# Shaping a nanobody against a VOC domain-containing protein

A glutamate projects from a helix of the target, a VOC domain-containing protein from the PVC group of bacteria. Just beyond it, a short loop leads into a strand that carries both charged and nonpolar side chains.

Target sequence: MNVERVKYVIWANDMDRALNFYETVFDGEIAKRSEVISEVVVAGATIGIHGGGEGSVTWTGMTFQVADVVQGASEVKAAGGTLTREPQEEDGEPPHLAMCRDPEGNEFMLTRKRS

Starting nanobody: QVQLVESGGGLVQAGDSLRLSCAASGRTISDLAMAWFRQAPGKEREFVAAISWSGGNTYYADSVRGRFTISKDNAKNTVNLRMNSLKSEDTAIYYCAASERFSRRKAADPDYYDYWGQGTQVTVSS

The predicted pose of the binder on its target:
């Protein structure tokens, strides 16, 4: 099997709300927009967003590695997301993980590179 | 096919306000990211302002932030640029541009836009 592309697919009840969230929080590029399927590019990876989501809480498996998880968590909240696990310091190091939810019910992680 | 026609340019004095309008045809502007660029004589075309397809996100060049406002009127299928506190340095031909994509990072790059208007002259005298 020759794989030409891999992308994540998540669901949105409100397509524009989802697109605005990923554009605002992750500086995503809206490469394709439609009511059925849109595509956002973040750090070279493609997130497909399918319309018709019902707002169900869904663990997506997406993990976004960022420099500052605390600042990233604040940006998620400011853009209409929520945290399901707050960032916590461990052994005097900056927090390495936050558990987040976008406005459509899709759950994902913020992580940082550990030293 | 998208066609863009700018209007509202003219001669004004420093400190005045002016409103530019860009009428789109062939496509609804709710499906387009829109921008204004300007070009003064002897200079390269420079970014002024951009607005996302939904109208929810706007971006401005530092030279115009706080003075200019970009907005959409979906009912008229137009994008507008309200220019307050005009300066002689704002003298330029103003161009409307559109793209089917949107990226905050690339909003200031003229190569990101597929459709362009013919421009409208704005002249600000002292």
């Amino acid at each position: 099997m020759n794989v030409e592309r891999v992308k994540y697919v998540i669901w949105a009840n409100d397509m524009d709300r989802a697109l605005n969230f990923y554009e605002t929080v992750f500086d995503g590029e809206i490469a394709k927009r439609s009511e059925v399927i849109s595509e956002v590019v973040v750090a070279g990876a493609t997130i497909g967003i399918h319309g018709g989501g019902e707002g169900s809480v869904t663990w997506t498996g997406m993990t976004f590695q960022v420099a500052d998880v605390v600042q990233g968590a604040s940006e998620v909240k400011a853009a209409g997301g929520t945290l399901t696990r707050e960032p916590q310091e461990e052994d005097g190091e900056p927090p390495h993980l936050a558990m987040c939810r976008d406005p459509e019910g899709n759950e994902f992680m913020l992580t940082r590179k550990r030293s | 096919q998208v066609q863009l026609v700018e209007s509202g340019g003219g001669l004004v004095q420093a400190g005045d306000s002016l409103r530019l309008s860009c009428a789109a045809s062939g496509r609804t502007i709710s499906d387009l990211a829109m921008a204004w660029f300007r070009q003064a004589p002897g200079k390269e075309r420079e970014f002024v302002a951009a607005i996302s397809w939904s109208g929810g996100n706007t971006y401005y060049a530092d030279s115009v932030r706080g003075r200019f406002t970009i907005s959409k009127d979906n009912a008229k299928n137009t994008v507008n640029l309200r220019m307050n506190s005009l300066k002689s340095e704002d003298t330029a031909i103003y161009y409307c541009a559109a793209s089917e994509r949107f990226s905050r990072r690339k909003a200031a790059d003229p190569d990101y836009y597929d459709y362009w208007g013919q421009g409208t002259q704005v002249t600000v005298s002292s």

Every structure here is computed, and every outcome reflects a prediction model's assessment of the interface rather than a measurement. Each round applies substitutions to the best design so far, called the baseline. Residues are numbered sequentially along each chain, without an antibody numbering scheme.

## Round 1: F102I/S103R/R104K

Problem: Is predicted binding gained or reduced with F102I/S103R/R104K in the binder's CDR3 loop?

Solution: Reduced. The substitutions remove an aromatic ring, add a positive charge and exchange one basic side chain for another. Neither this variant nor the starting design is placed reliably on the target, so contacts cannot explain the decline.

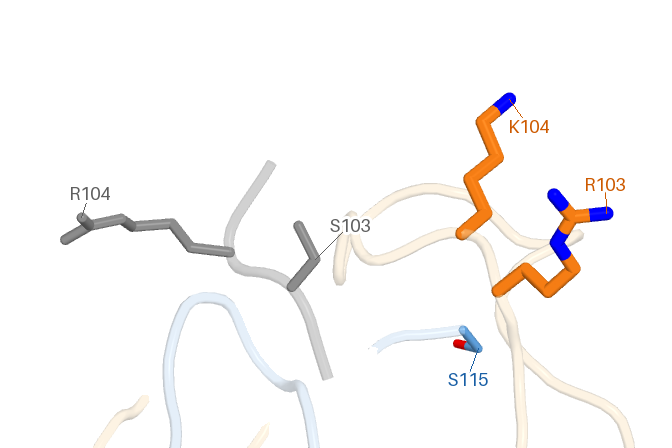
R104K and S103R near target S115, with the old binder laid onto the new pose; old side chains are gray, new ones orange and target residues blue. In every panel, a dashed line is a polar contact in that particular model; the description keeps to bonds found in a majority of the models.

## Round 2: F102V

Problem: Does F102V alone compromise modelled recognition of the target?

Solution: Yes, predicted recognition is compromised. A small, branched valine may be a poor replacement for the broad ring at this CDR3 position, though there is no trustworthy pose to show why.

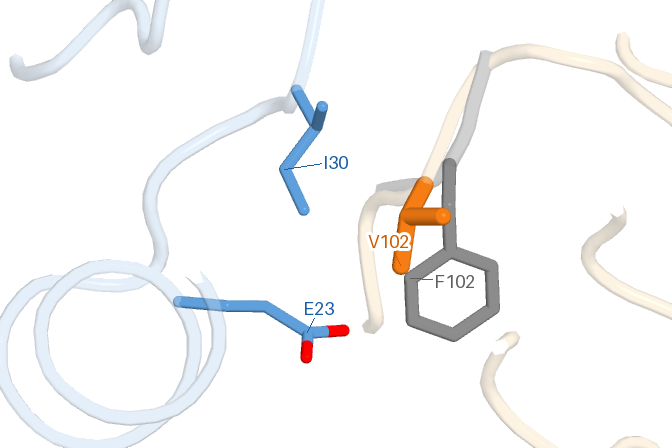
F102V with target E23 and I30.

## Round 3: Y112N

Problem: Could you say whether Y112N, late in CDR3, is a favourable change for predicted binding?

Solution: No, it is unfavourable. Asparagine can form hydrogen bonds but lacks tyrosine's ring and reach. With the docking still uncertain, which loss matters is unclear. The starting design remains the baseline.

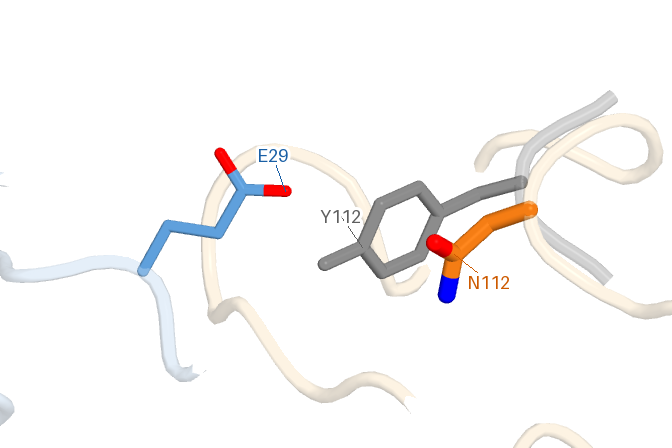
Y112N with target E29.

## Round 4: W53L/N57S

Problem: Pick the word for predicted binding with W53L/N57S in CDR2: stronger or weaker?

Solution: Stronger, and both substitutions are kept. The nanobody now takes up a well-defined position. Its L53 rests against I30 and R33 in the target's strand, while its S57 hydrogen-bonds to N20 and E23 in the helix. Leucine plausibly suits the isoleucine and the arginine's hydrocarbon stem, and a small hydroxyl suits the polar helix face, but neither substitution is tested alone.

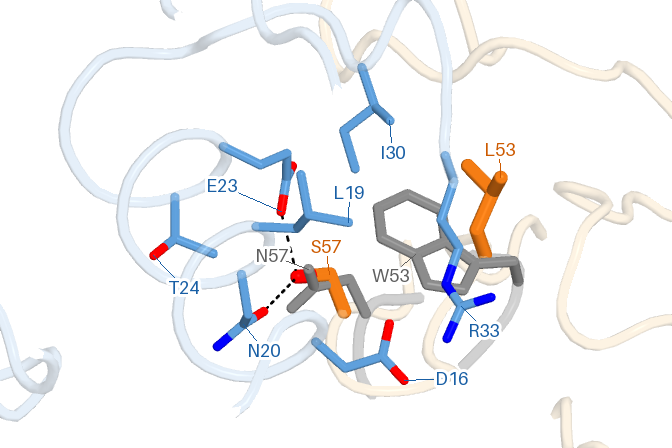
W53L and N57S with target residues including N20, E23, I30 and R33.

## Round 5: G56L

Problem: Is computed binding gained or reduced with G56L in CDR2?

Solution: Gained, so L56 joins the baseline. Glycine only grazes target N20, whereas leucine lies against both D16 and N20. Binder R104 also gains packing with target T24. The added side chain probably covers helix surface that glycine leaves bare, since even polar residues offer carbon atoms to pack against.

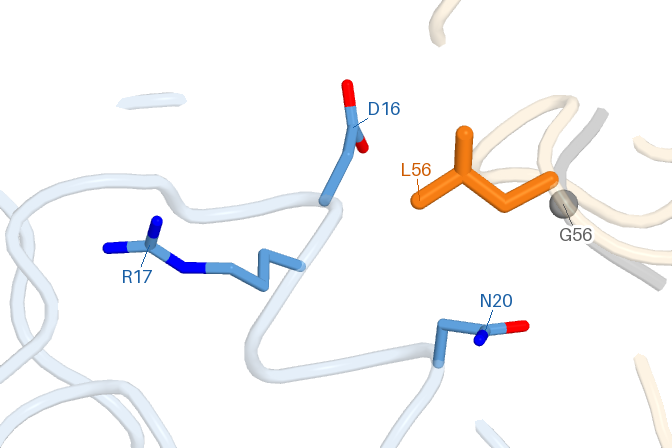
G56L with target D16, R17 and N20.

## Round 6: L56E/R101G/F102Y

Problem: Is L56E/R101G/F102Y, spanning CDR2 and CDR3, expected to compromise recognition?

Solution: Yes, severely, and the model can no longer place the binder with confidence. In the baseline, L56 covers target D16 and N20, while R101 forms a salt bridge with target E29 and touches A31. Binder F102 leans on target E23 and shares a backbone hydrogen bond with I30. Putting a carboxylate near D16 while deleting E29's positive partner probably suits this acidic surface badly, though the effects are not separated.

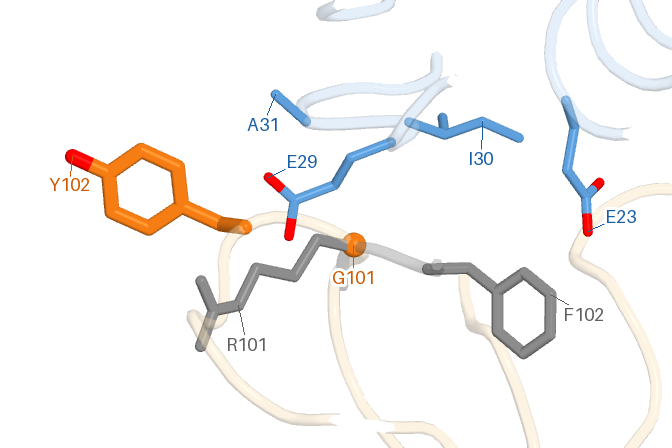
F102Y and R101G, laid onto the earlier design's pose, with target E23, E29, I30 and A31.

## Round 7: S54I/S103V

Problem: Would you call S54I/S103V, in CDR2 and CDR3, favourable for predicted binding?

Solution: No, it is strongly unfavourable. Binder S54 touches only target D16, while isoleucine also reaches L19, N20, I30 and R33. Valine at 103 keeps the serine's contact with target E29 and adds D27. Elsewhere, however, binder D31 loses its salt bridge to R33, L53 leaves I30, and R104 stops packing against T24. The branched side chains may gain their contacts by displacing more useful ones.

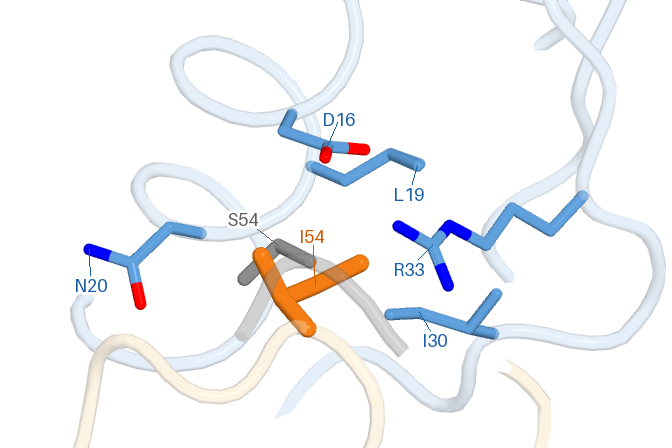
S54I with target D16, L19, N20, I30 and R33.

## Round 8: S52P/Y59F/F102Y

Problem: Stronger or weaker: which describes modelled binding with S52P/Y59F in CDR2 plus F102Y in CDR3?

Solution: Stronger, and all three carry forward. Binder S52 brushes target E23 and Y59 hydrogen-bonds to it, but neither P52 nor F59 holds a consistent contact. Y102 preserves the packing against E23 and the backbone bond to I30. Binder R104 loses its hold on target T24 and its salt bridge with D27. These contacts do not explain the gain; an effect of proline on loop shape is one possibility.

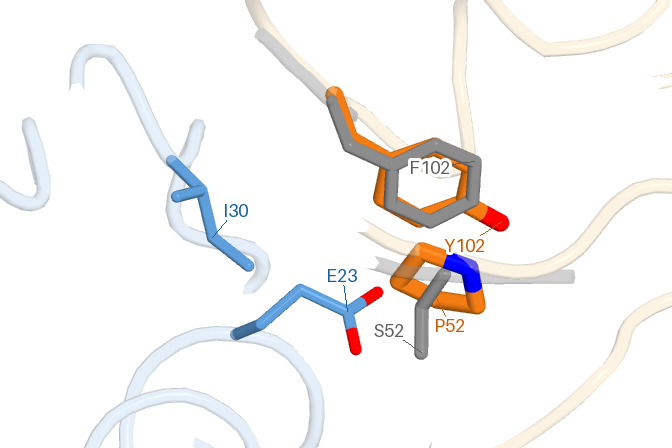
F102Y and S52P with target E23 and I30.

## Round 9: L56N/R101W/R105H

Problem: Is predicted binding gained or reduced with L56N/R101W/R105H, in CDR2 and CDR3?

Solution: Greatly reduced, with no dependable pose. The baseline's R101 and R105 form salt bridges with target E29 and D27 respectively, which tryptophan and a mostly neutral histidine are ill equipped to replace. Asparagine also removes the leucine that covers target D16 and N20. Lost charge pairing is a likely contributor.

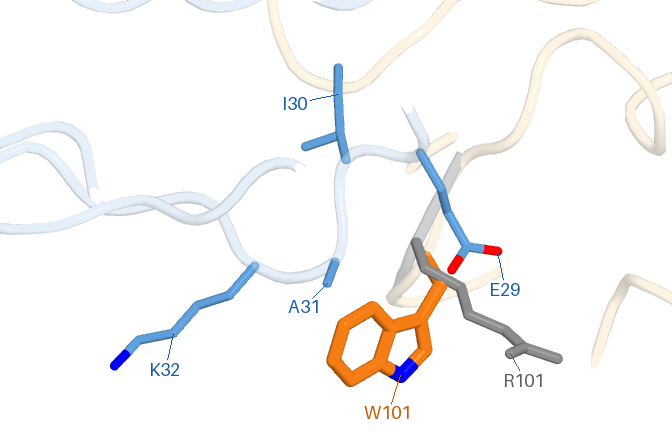
R101W, laid onto the earlier design's pose, with target E29, I30, A31 and K32.

## Round 10: D31N/S54H/Y102F

Problem: Does D31N/S54H/Y102F, one substitution in each CDR, compromise predicted recognition?

Solution: No, predicted recognition improves, and this becomes the baseline. Where serine meets only target D16, H54 lies against D16, L19 and N20 and hydrogen-bonds to E23. At binder position 31, a hydrogen bond replaces the salt bridge to target R33, and F102 retains the tyrosine's contacts.

Binder R104 gains a salt bridge to E23 and a hydrogen bond to T24, while S57 loses its bond to N20. Histidine's flat, polar ring seems well matched to the helix, although the credit belongs to the whole set.

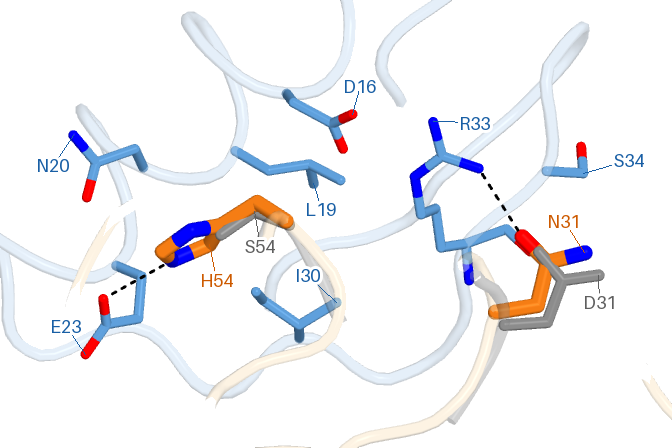
S54H and D31N with target residues including D16, L19, N20, E23 and R33.

## Round 11: L53A/H54S/R101L

Problem: Could you say whether L53A/H54S/R101L, in CDR2 and CDR3, is favourable for computed binding?

Solution: No, it is highly unfavourable, and the binder's placement becomes uncertain. Alanine shortens the side chain that meets target I30 and R33, serine removes the ring lying on the helix, and leucine cannot pair with E29's charge. Helix and strand probably lose support together.

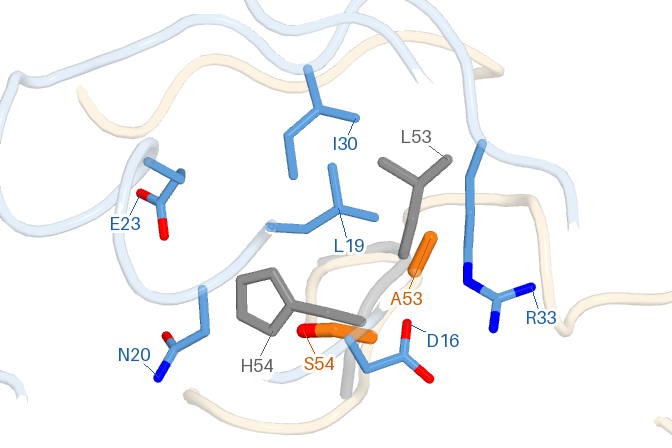
H54S and L53A, laid onto the earlier design's pose, with target D16, L19, N20, E23, I30 and R33.

## Round 12: I29V/L53W/H54S

Problem: Pick the word for expected binding with I29V/L53W/H54S, in CDR1 and CDR2: stronger or weaker?

Solution: Much weaker. Binder position 29 makes no lasting contact in either form. W53 keeps leucine's partners, target I30 and R33, and adds L19 and a hydrogen bond to D16. Binder R104 gains a backbone hydrogen bond to E23. S54, however, merely skims D16, giving up histidine's packing and its bond to E23. The new contacts apparently fail to compensate.

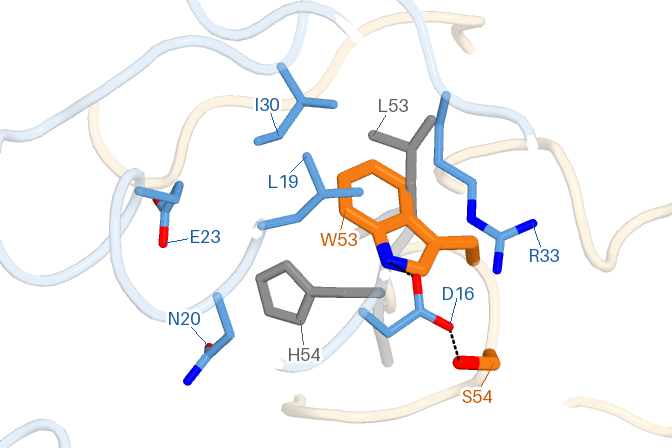
L53W and H54S with target D16, L19, N20, E23, I30 and R33.

## Round 13: N31P/L56F/R105W

Problem: Is modelled binding gained or reduced with N31P/L56F/R105W, across all three CDRs?

Solution: Sharply reduced, and no convincing pose emerges. Proline lacks the amide side chain of N31, which hydrogen-bonds to target R33. Phenylalanine brings more bulk than leucine to D16 and N20, and tryptophan cannot reproduce R105's salt bridge with target D27. Any of these could contribute.

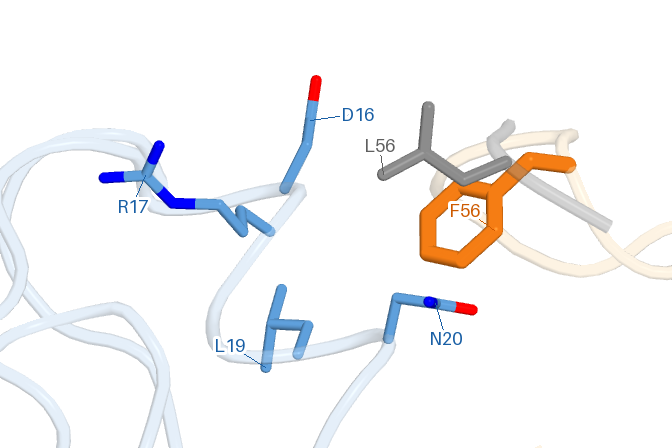
L56F with target D16, R17, L19 and N20.

## Round 14: S30Y/H54K/R101L

Problem: Does S30Y/H54K/R101L, also across all three CDRs, compromise computed recognition?

Solution: Yes, badly, leaving the docking unresolved. In the baseline, S30 makes a backbone hydrogen bond to target R33, H54 sits on the helix, and R101 pairs with target E29. Tyrosine may crowd CDR1, flexible lysine may replace a flat ring poorly despite nearby acids, and leucine forfeits the salt bridge.

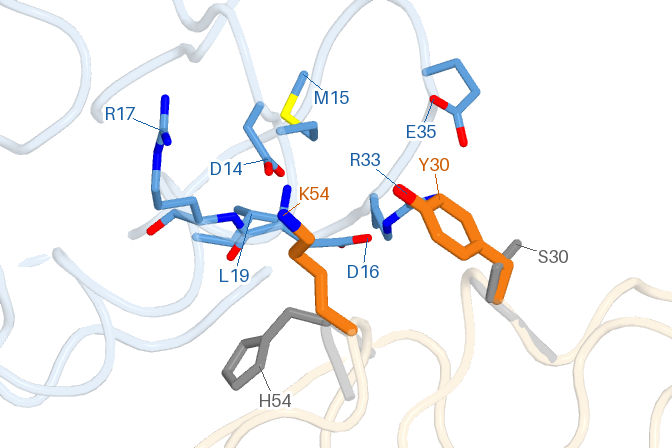
H54K and S30Y, laid onto the earlier design's pose, with target residues including D16, L19 and R33.

## Round 15: H54S/L56F

Problem: Would you judge H54S/L56F, both in CDR2, favourable for predicted binding?

Solution: No, it is markedly unfavourable. F56 meets target D16 and N20 just as leucine does. S54 retains D16 but loses histidine's contacts with L19, N20 and E23. That points toward the missing histidine, although a poorer fit of phenylalanine cannot be excluded.

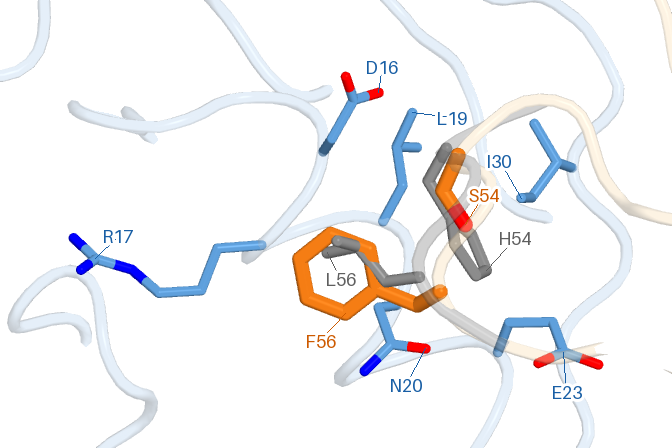
H54S and L56F with target residues including D16, L19, N20 and E23.

## Round 16: S30E/L56Q/F102M

Problem: With S30E/L56Q/F102M, one substitution per CDR, is predicted binding stronger or weaker?

Solution: Far weaker, with a pose too uncertain to read. Glutamate adds charge where S30 makes its backbone bond to target R33. Glutamine makes the side chain beside D16 and N20 polar, and methionine removes the ring resting on E23. Losing shaped, nonpolar packing is one plausible cause.

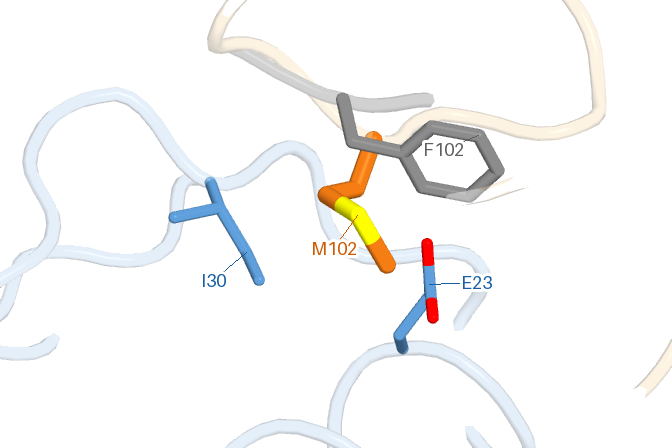
F102M with target E23 and I30.

## Round 17: S57W/F102P/R105L

Problem: Is expected binding gained or reduced with S57W/F102P/R105L, in CDR2 and CDR3?

Solution: Heavily reduced, and the model settles on no reliable arrangement. Proline has no backbone NH and may disrupt F102's main-chain pairing with target I30. Leucine removes the charge facing D27, while tryptophan adds bulk where S57 lightly touches target N20 and E23. Their separate costs are unknown.

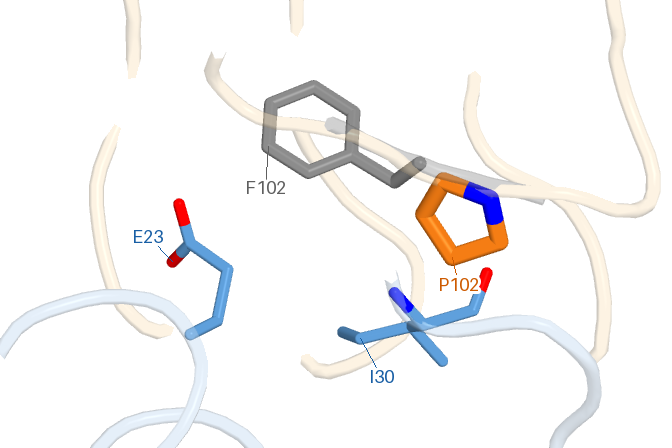
F102P, laid onto the earlier design's pose, with target E23 and I30.

## Round 18: E100V/F102R

Problem: Does E100V/F102R in CDR3 compromise modelled recognition?

Solution: Yes, greatly, and the variant has no credible docking. Binder E100 has only glancing contact with target I30, A31 and K32, whereas F102 rests on E23 and bonds to I30's backbone. Arginine might seem a natural partner for E23, but the ring's shape may matter more here. Valine could also disturb the loop.

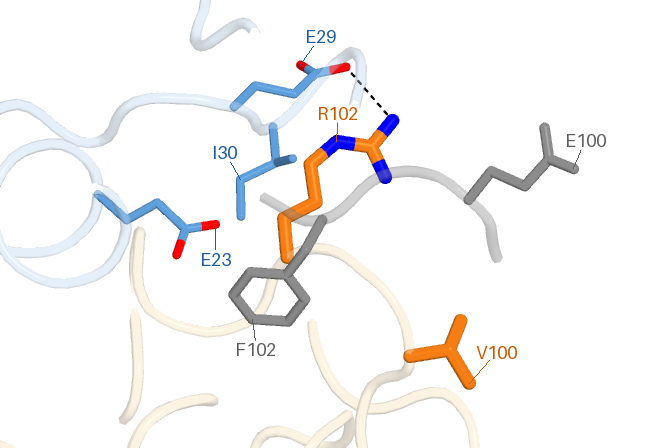
F102R and E100V with target E23, E29 and I30.

## What this target wants from a binder

The best design is the baseline from round 10, whose predicted binding is far better than the start's and whose interface is modelled with confidence. It carries D31N/S52P/W53L/S54H/G56L/N57S/Y59F.

Final nanobody: QVQLVESGGGLVQAGDSLRLSCAASGRTISNLAMAWFRQAPGKEREFVAAIPLHGLSTFYADSVRGRFTISKDNAKNTVNLRMNSLKSEDTAIYYCAASERFSRRKAADPDYYDYWGQGTQVTVSS

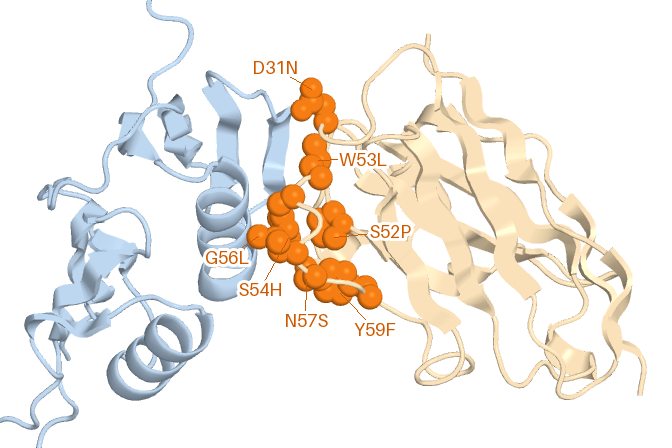
The whole final complex, with the target pale blue, the binder pale orange and side chains that differ from the start as orange spheres.

The predictions favour a CDR3 that answers the target's acids with arginines: R101 pairs with E29, R104 with E23, and R105 with D27. Binder S103 and Y112 also meet E29, and shortening Y112 to asparagine is unfavourable in the starting design. At binder position 102, they favour phenylalanine or tyrosine, resting on target E23 with the backbone bonded to I30.

In CDR2, they favour leucine at 53 against target I30 and R33, histidine at 54 across the helix and bonded to E23, and leucine at 56 over D16 and N20. Of these, only L56 shows its benefit in isolation. In CDR1, the small, polar S30 and N31 hydrogen-bond to target R33.

The predictions disfavour losing the ring at 102. They also disfavour combinations that remove R101 or R105, replace H54 or L56, or make position 53 much smaller or larger, although those cannot assign blame to one residue. Extra contacts alone are a poor guide, because a side chain can touch more of the target while its neighbours lose their hold.